Interviewer: What is the target?

Designer: It is a GIY-YIG domain-containing protein from Vibrio, or possibly one domain of it.

Interviewer: And the site?

Designer: It combines a strand and loop near the N-terminus with a helix and the loop leading into it. The structures and effects we discuss are all computed, with each outcome judged by how a predicted interface scores.

Interviewer: The target sequence is: MEFTLKCENMNPFRGLIYEWKVTNGTDEIIGVYVGKASNGISRPLKDYKRNVAKIIAKKPYRKSNPDGFRKVHLALHTAVVNKHSIELTILENVTEGQCINLLEQQYISKAREKHGKLCLNG

The starting design, a 78-residue minibinder, is: QKLLELLDKLKEAGYKYKKNPSVVFKIFVNLMAEIDDPKEDRLFIEVMKLIFKDNPDMLADLEKFAKKVEEEERKAAQ

The two are predicted to dock like this:
Amino acid sequence: MEFTLKCENMNPFRGLIYEWKVTNGTDEIIGVYVGKASNGISRPLKDYKRNVAKIIAKKPYRKSNPDGFRKVHLALHTAVVNKHSIELTILENVTEGQCINLLEQQYISKAREKHGKLCLNG
Amino acid sequence: QKLLELLDKLKEAGYKYKKNPSVVFKIFVNLMAEIDDPKEDRLFIEVMKLIFKDNPDMLADLEKFAKKVEEEERKAAQ
């Protein structure tokens, strides 16, 4: 899975809030997903890559939950197949004193307001 | 060796990282997404520590990250 990273003035090894954005060949946004990474971006990236690879290979999400792929996994898979643009943006590093879950919800709310049904959260 | 491939990719962006550590972060994050081996995450962290050896705030962040990677590996081995 190839993607463009935007992390201007951000530290990818700290707690952070991120956004996936999928844009089609005519520069139309077709999906947006907000997520959190408590321990840096590396583990979530590996999980997304693995899940997209599982969908491509027609493998189950998990043995105990074979249909557990989330909307974001399906959207990223569709973007790979259709050669759409995938962008990962680091939105904000979580500072001492911030609750990462609350901060994520604030960014999810903004994404829903801005993008409506194109927001894949929820 | 995958470390040498990563250094070559950092060298391709090489002149940019002198001016802006975000370029190094972008290259590093993209390379981590291509690699499935947790031992290589630790190697990347050690390379990053060398690059930022004179930046104590970055070194502290990298040490925290390395401890989390080690903790996750320990849990997965149980």

Round one makes the mutations V29R and L62T. What happens?

Designer: The predicted effect is negative. Hydrophobic residues in the binder's second and fourth helices become polar. Neither this variant nor the starting design docks convincingly, so contacts offer no explanation. The start remains the baseline, our best design so far.

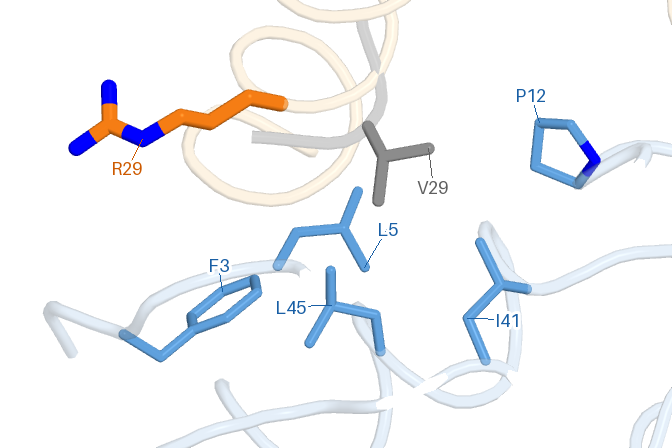
V29R near target Leu5, Pro12, Ile41 and Leu45, with the old side chain gray, the new one orange and target residues blue. The close-ups each come from a single predicted structure, whose polar contacts are dashed; the text goes by what most predictions agree on, which may be fewer bonds.

Interviewer: What about K26I with E34R?

Designer: That pair is inferior by the score, and we drop it. It removes one charge and reverses another on helix 2, and the binder's placement stays uncertain.

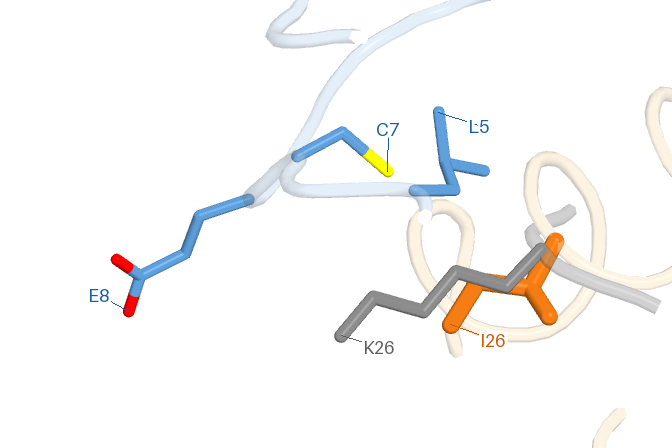
K26I near target Leu5, Cys7 and Glu8.

Interviewer: And E72K?

Designer: Predicted binding is reduced. This charge reversal on helix 4 also yields no reliable pose to interpret, so the baseline stands.

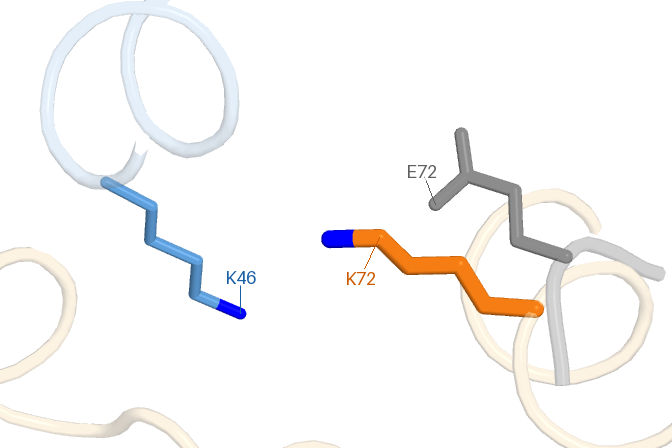
E72K near target Lys46, with the old binder laid onto the new pose.

Interviewer: Round four combines M32Y and K39E.

Designer: Together they are predicted to boost binding greatly, and they enter the baseline. The binder now has a defined pose. Its Tyr32, on helix 2, lies against target Ile41, Ser42, Leu45 and Lys46, with a hydrogen bond to Ser42 and a backbone hydrogen bond to Lys46. A broad ring with a polar tip plausibly suits this mixed surface better than methionine. Binder Glu39, on helix 3, makes no lasting contact, but neither mutation is tested alone.

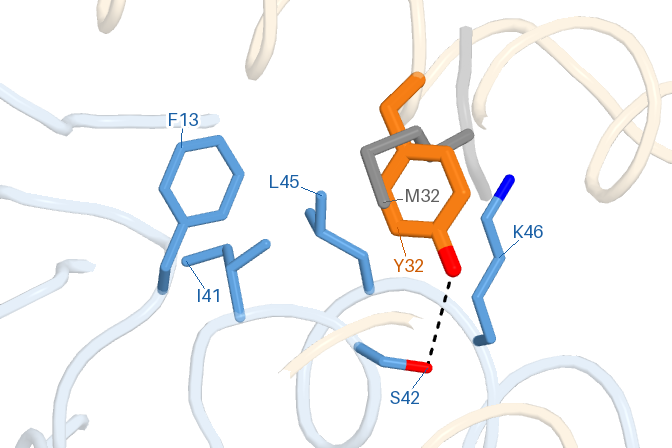
M32Y with target Ile41, Ser42, Leu45 and Lys46.

Interviewer: What do I35L and F65A do?

Designer: Their predicted effect is strongly negative, so both are discarded. In the baseline, the binder's loop residue Ile35 has a backbone hydrogen bond to target Lys46, and its Phe65, on helix 4, covers target Phe13, Gly40, Ile41 and Ser42. The variant has no dependable pose. Losing that large ring is a likely cause, though the loop change may contribute.

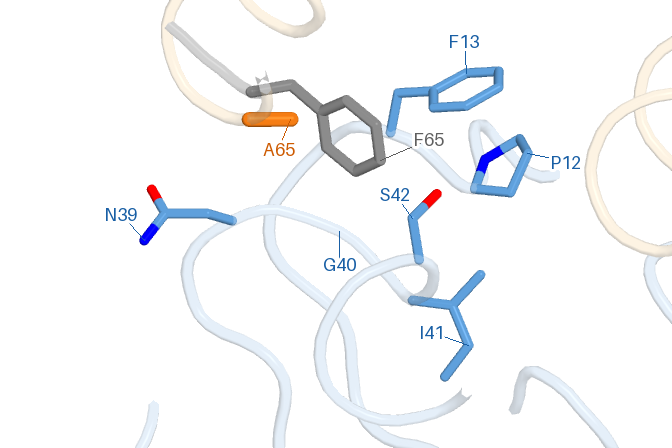
F65A with target Phe13, Gly40, Ile41 and Ser42.

Interviewer: How does F52L fare?

Designer: It is superior by the score and becomes the baseline. Phe52, on binder helix 3, rests against target Phe13, whereas the smaller leucine has no consistent target contact. Binder Lys26 also loses its salt bridge to target Glu8. These losses don't explain the gain.

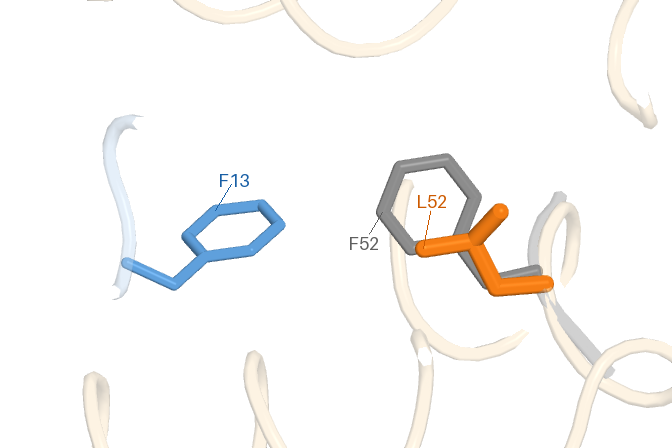
F52L beside target Phe13.

Interviewer: Round seven is F28M.

Designer: Predicted binding is sharply reduced, so we keep Phe28. Both side chains reach from helix 2 to target Pro12 and Phe13. Elsewhere, binder Lys26 regains its salt bridge, Val29 trades target Cys7 for Leu5, and binder Asp41 stops packing against target Lys46. Those changes give no clear cause. My inference is that a rigid, flat ring fits here better than a flexible chain.

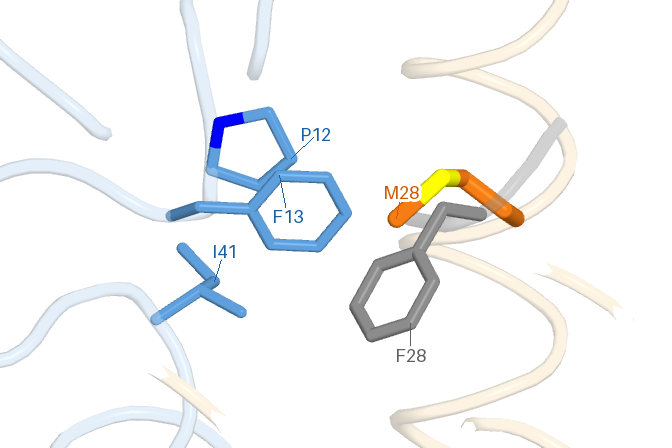
F28M with target Pro12 and Phe13.

Interviewer: And F25V with L62F?

Designer: They are far inferior by the score, and neither stays. Phe25, on binder helix 2, spans the target loop from Met10 to Phe13, but valine reaches only Pro12. Binder position 62 touches Phe13 either way. The pose shifts, and binder Tyr32 loses target Ile41. Reduced loop coverage, crowding at position 62, or both could be responsible.

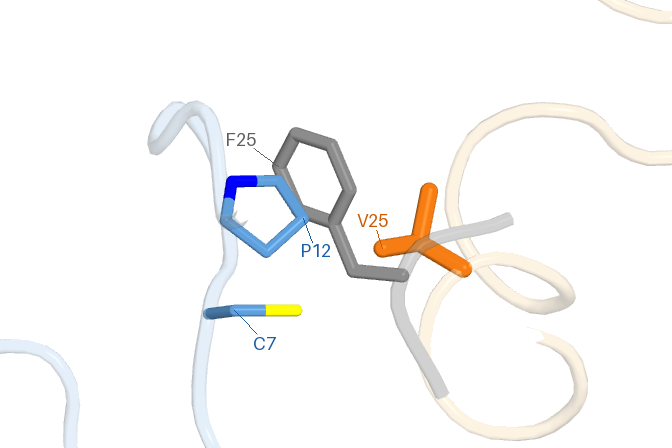
F25V near target Cys7 and Pro12, with the old binder laid onto the new pose.

Interviewer: Round nine pairs I35A with K68Y.

Designer: The predicted effect is positive, and both carry forward. Binder Ala35 keeps the backbone hydrogen bond to target Lys46, which needs no large side chain. Tyr68, on helix 4, meets target Asn39 as lysine does, perhaps offering a broader face. Binder Lys26 recovers its Glu8 salt bridge and Ala33 gains a backbone hydrogen bond to target Lys49, while some packing is lost, including binder Phe28 against Pro12. I can't divide the credit.

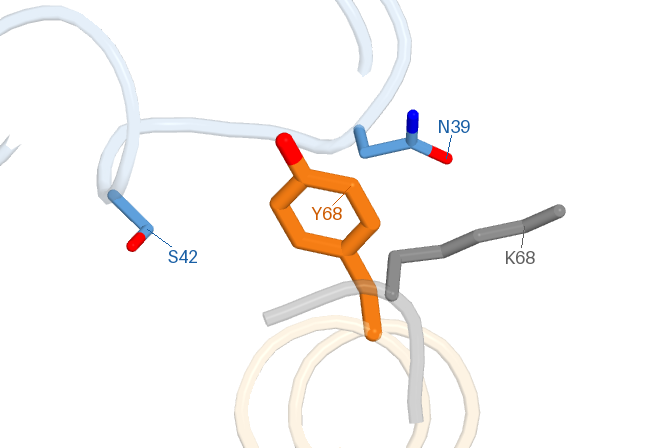
K68Y near target Asn39 and Ser42.

Interviewer: What comes of A76L?

Designer: Predicted binding is essentially unchanged, so the baseline keeps alanine. Leucine reaches from the end of helix 4 to target Arg50, where alanine makes no regular contact. An added contact need not bring a benefit.

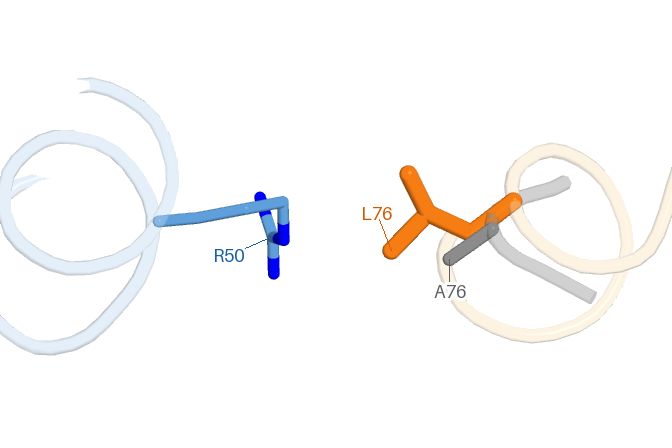
A76L beside target Arg50.

Interviewer: How about Y32N and M48W?

Designer: They are predicted to diminish binding severely and are set aside. Binder Asn32 still hydrogen-bonds to target Ser42, but gives up tyrosine's contacts with Ile41, Leu45 and Lys46. On helix 3, Trp48 loses methionine's contact with target Phe13, and the pose moves. Keeping the hydrogen bond is evidently not enough, though either mutation could drive the loss.

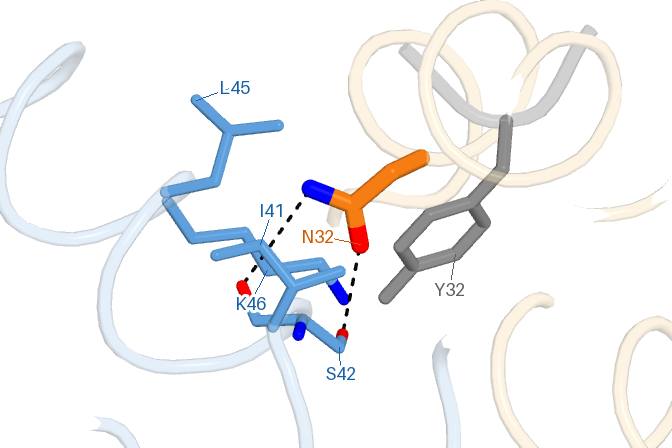
Y32N with target Ile41, Ser42, Leu45 and Lys46.

Interviewer: Round twelve brings F25Q and M48A.

Designer: The predicted effect is heavily negative, and the baseline holds. Binder Phe25 lies across target Asn11, Pro12 and Phe13, while glutamine only grazes Met10, Asn11 and Pro12. Binder Ala48 falls short of Phe13. Both mutations strip hydrophobic cover from that target ring, which probably accounts for the drop.

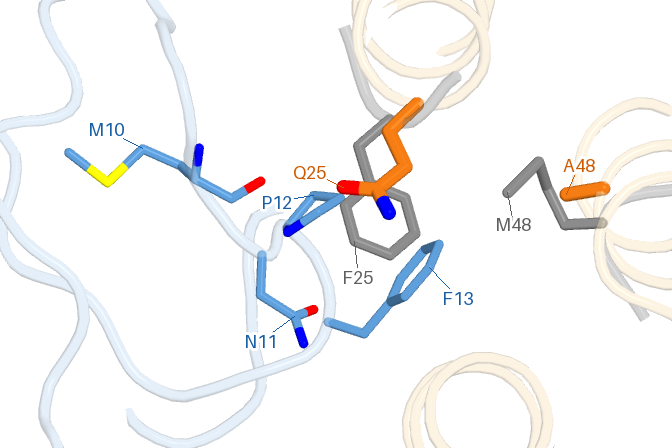
F25Q and M48A with target Met10, Asn11, Pro12 and Phe13.

Interviewer: What of F25Y together with A76L?

Designer: Predicted binding is reduced, so we pass over both. Binder Tyr25 keeps phenylalanine's loop contacts and adds a hydrogen bond to target Asn11, and Leu76 again meets Arg50. However, binder Met48 loses target Phe13 and Ala33 loses its bond to Lys49. Since A76L alone is about neutral, tyrosine is the likelier cause. Its hydroxyl may disturb the fit.

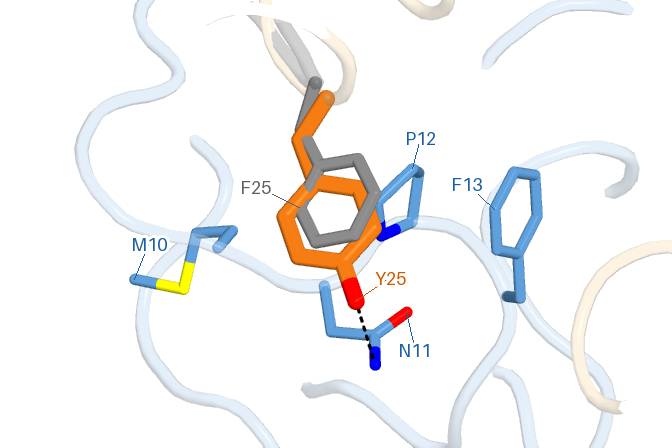
F25Y with target Asn11, Pro12 and Phe13.

Interviewer: And F25Y with D41M?

Designer: This variant is much inferior by the score and is dropped. Binder Tyr25 covers the loop from Met10 to Phe13. On helix 3, binder Asp41 has a salt bridge to target Lys46, which neutral methionine only brushes. Binder Tyr32 also loses target Ile41 and Leu45. The steeper fall suggests the salt bridge matters, although D41M is not isolated.

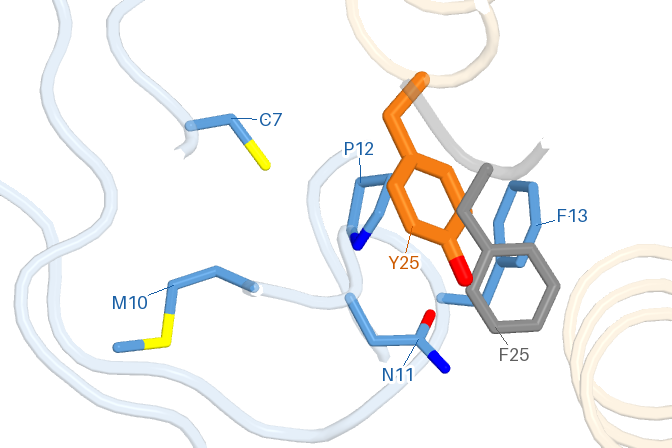
F25Y along the target loop from Met10 to Phe13.

Interviewer: Round fifteen makes K19D and V29S.

Designer: Predicted binding stays about level, and we retain the baseline. Binder loop position 19 has no persistent target contact with either charge. Val29, on helix 2, sits against target Leu5, Cys7 and Pro12, while serine only skims these, Ile41 and Leu45. Close packing here seems dispensable, unless the mutations offset each other.

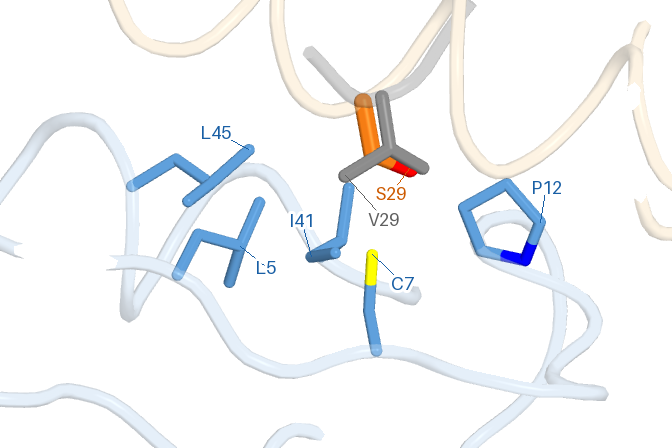
V29S with target Leu5, Cys7, Pro12, Ile41 and Leu45.

Interviewer: What about F25Y with L62I?

Designer: The pair is predicted to diminish binding, so it is not kept. Binder position 25 still contacts target Asn11, Pro12 and Phe13, and position 62 still meets Phe13. The contacts don't explain the decline, but every variant carrying Tyr25 falls behind, whatever accompanies it.

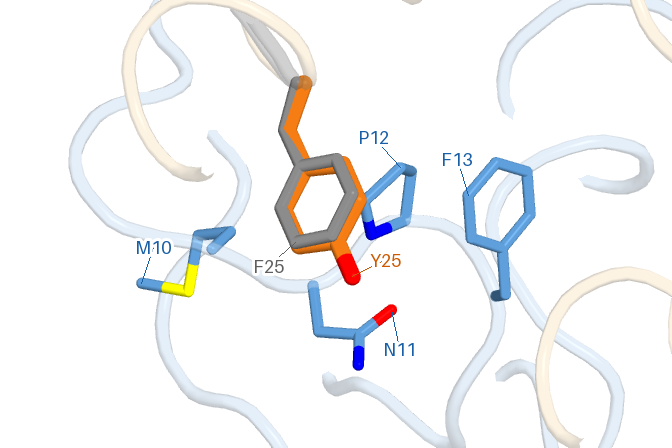
F25Y beside target Asn11, Pro12 and Phe13.

Interviewer: Which design is best overall?

Designer: The one from round nine, carrying M32Y, I35A, K39E, F52L and K68Y. It is far superior to the start by the score, and its interface is confidently predicted.

Its sequence is: QKLLELLDKLKEAGYKYKKNPSVVFKIFVNLYAEADDPEEDRLFIEVMKLILKDNPDMLADLEKFAKYVEEEERKAAQ

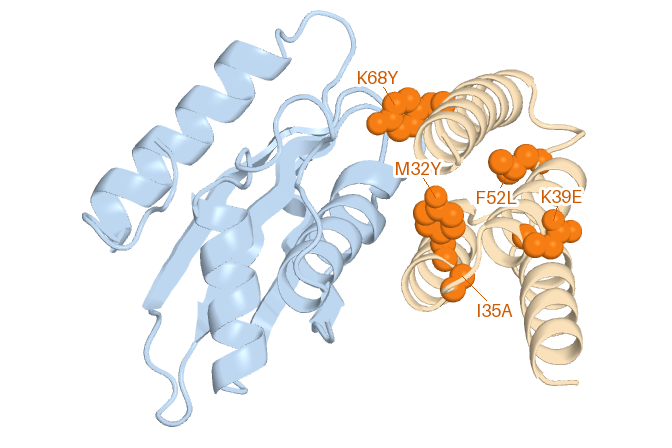
The final complex, with the target pale blue, the binder pale orange and side chains that differ from the start as orange spheres.

Interviewer: So what does this target want from a binder?

Designer: The predictions favor hydrophobic cover around target Pro12 and Phe13, supplied by binder Phe25, Phe28, Met48, Leu62 and Phe65. Against the target helix they favor a large ring with a hydrogen-bonding tip, as in Tyr32, with Phe65 alongside. Small Ala35 suffices for a backbone bond, and Tyr68 suits target Asn39.

Complementary charges surround this core. Binder Asp41, Asp36 and Asp61 pair with target Lys46, Lys49 and Arg14 respectively, and binder Lys26 pairs with target Glu8. Of these, only Asp41 is mutated in a docked design.

The predictions argue against replacing the rings at binder positions 25, 28, 32 and 65, even with tyrosine at 25, and against losing Met48 or Asp41. Apart from Phe28, that evidence comes from paired mutations. Positions 19, 29 and 76 appear more tolerant, and at 52 the predictions favor leucine over phenylalanine, even though it touches less of the target.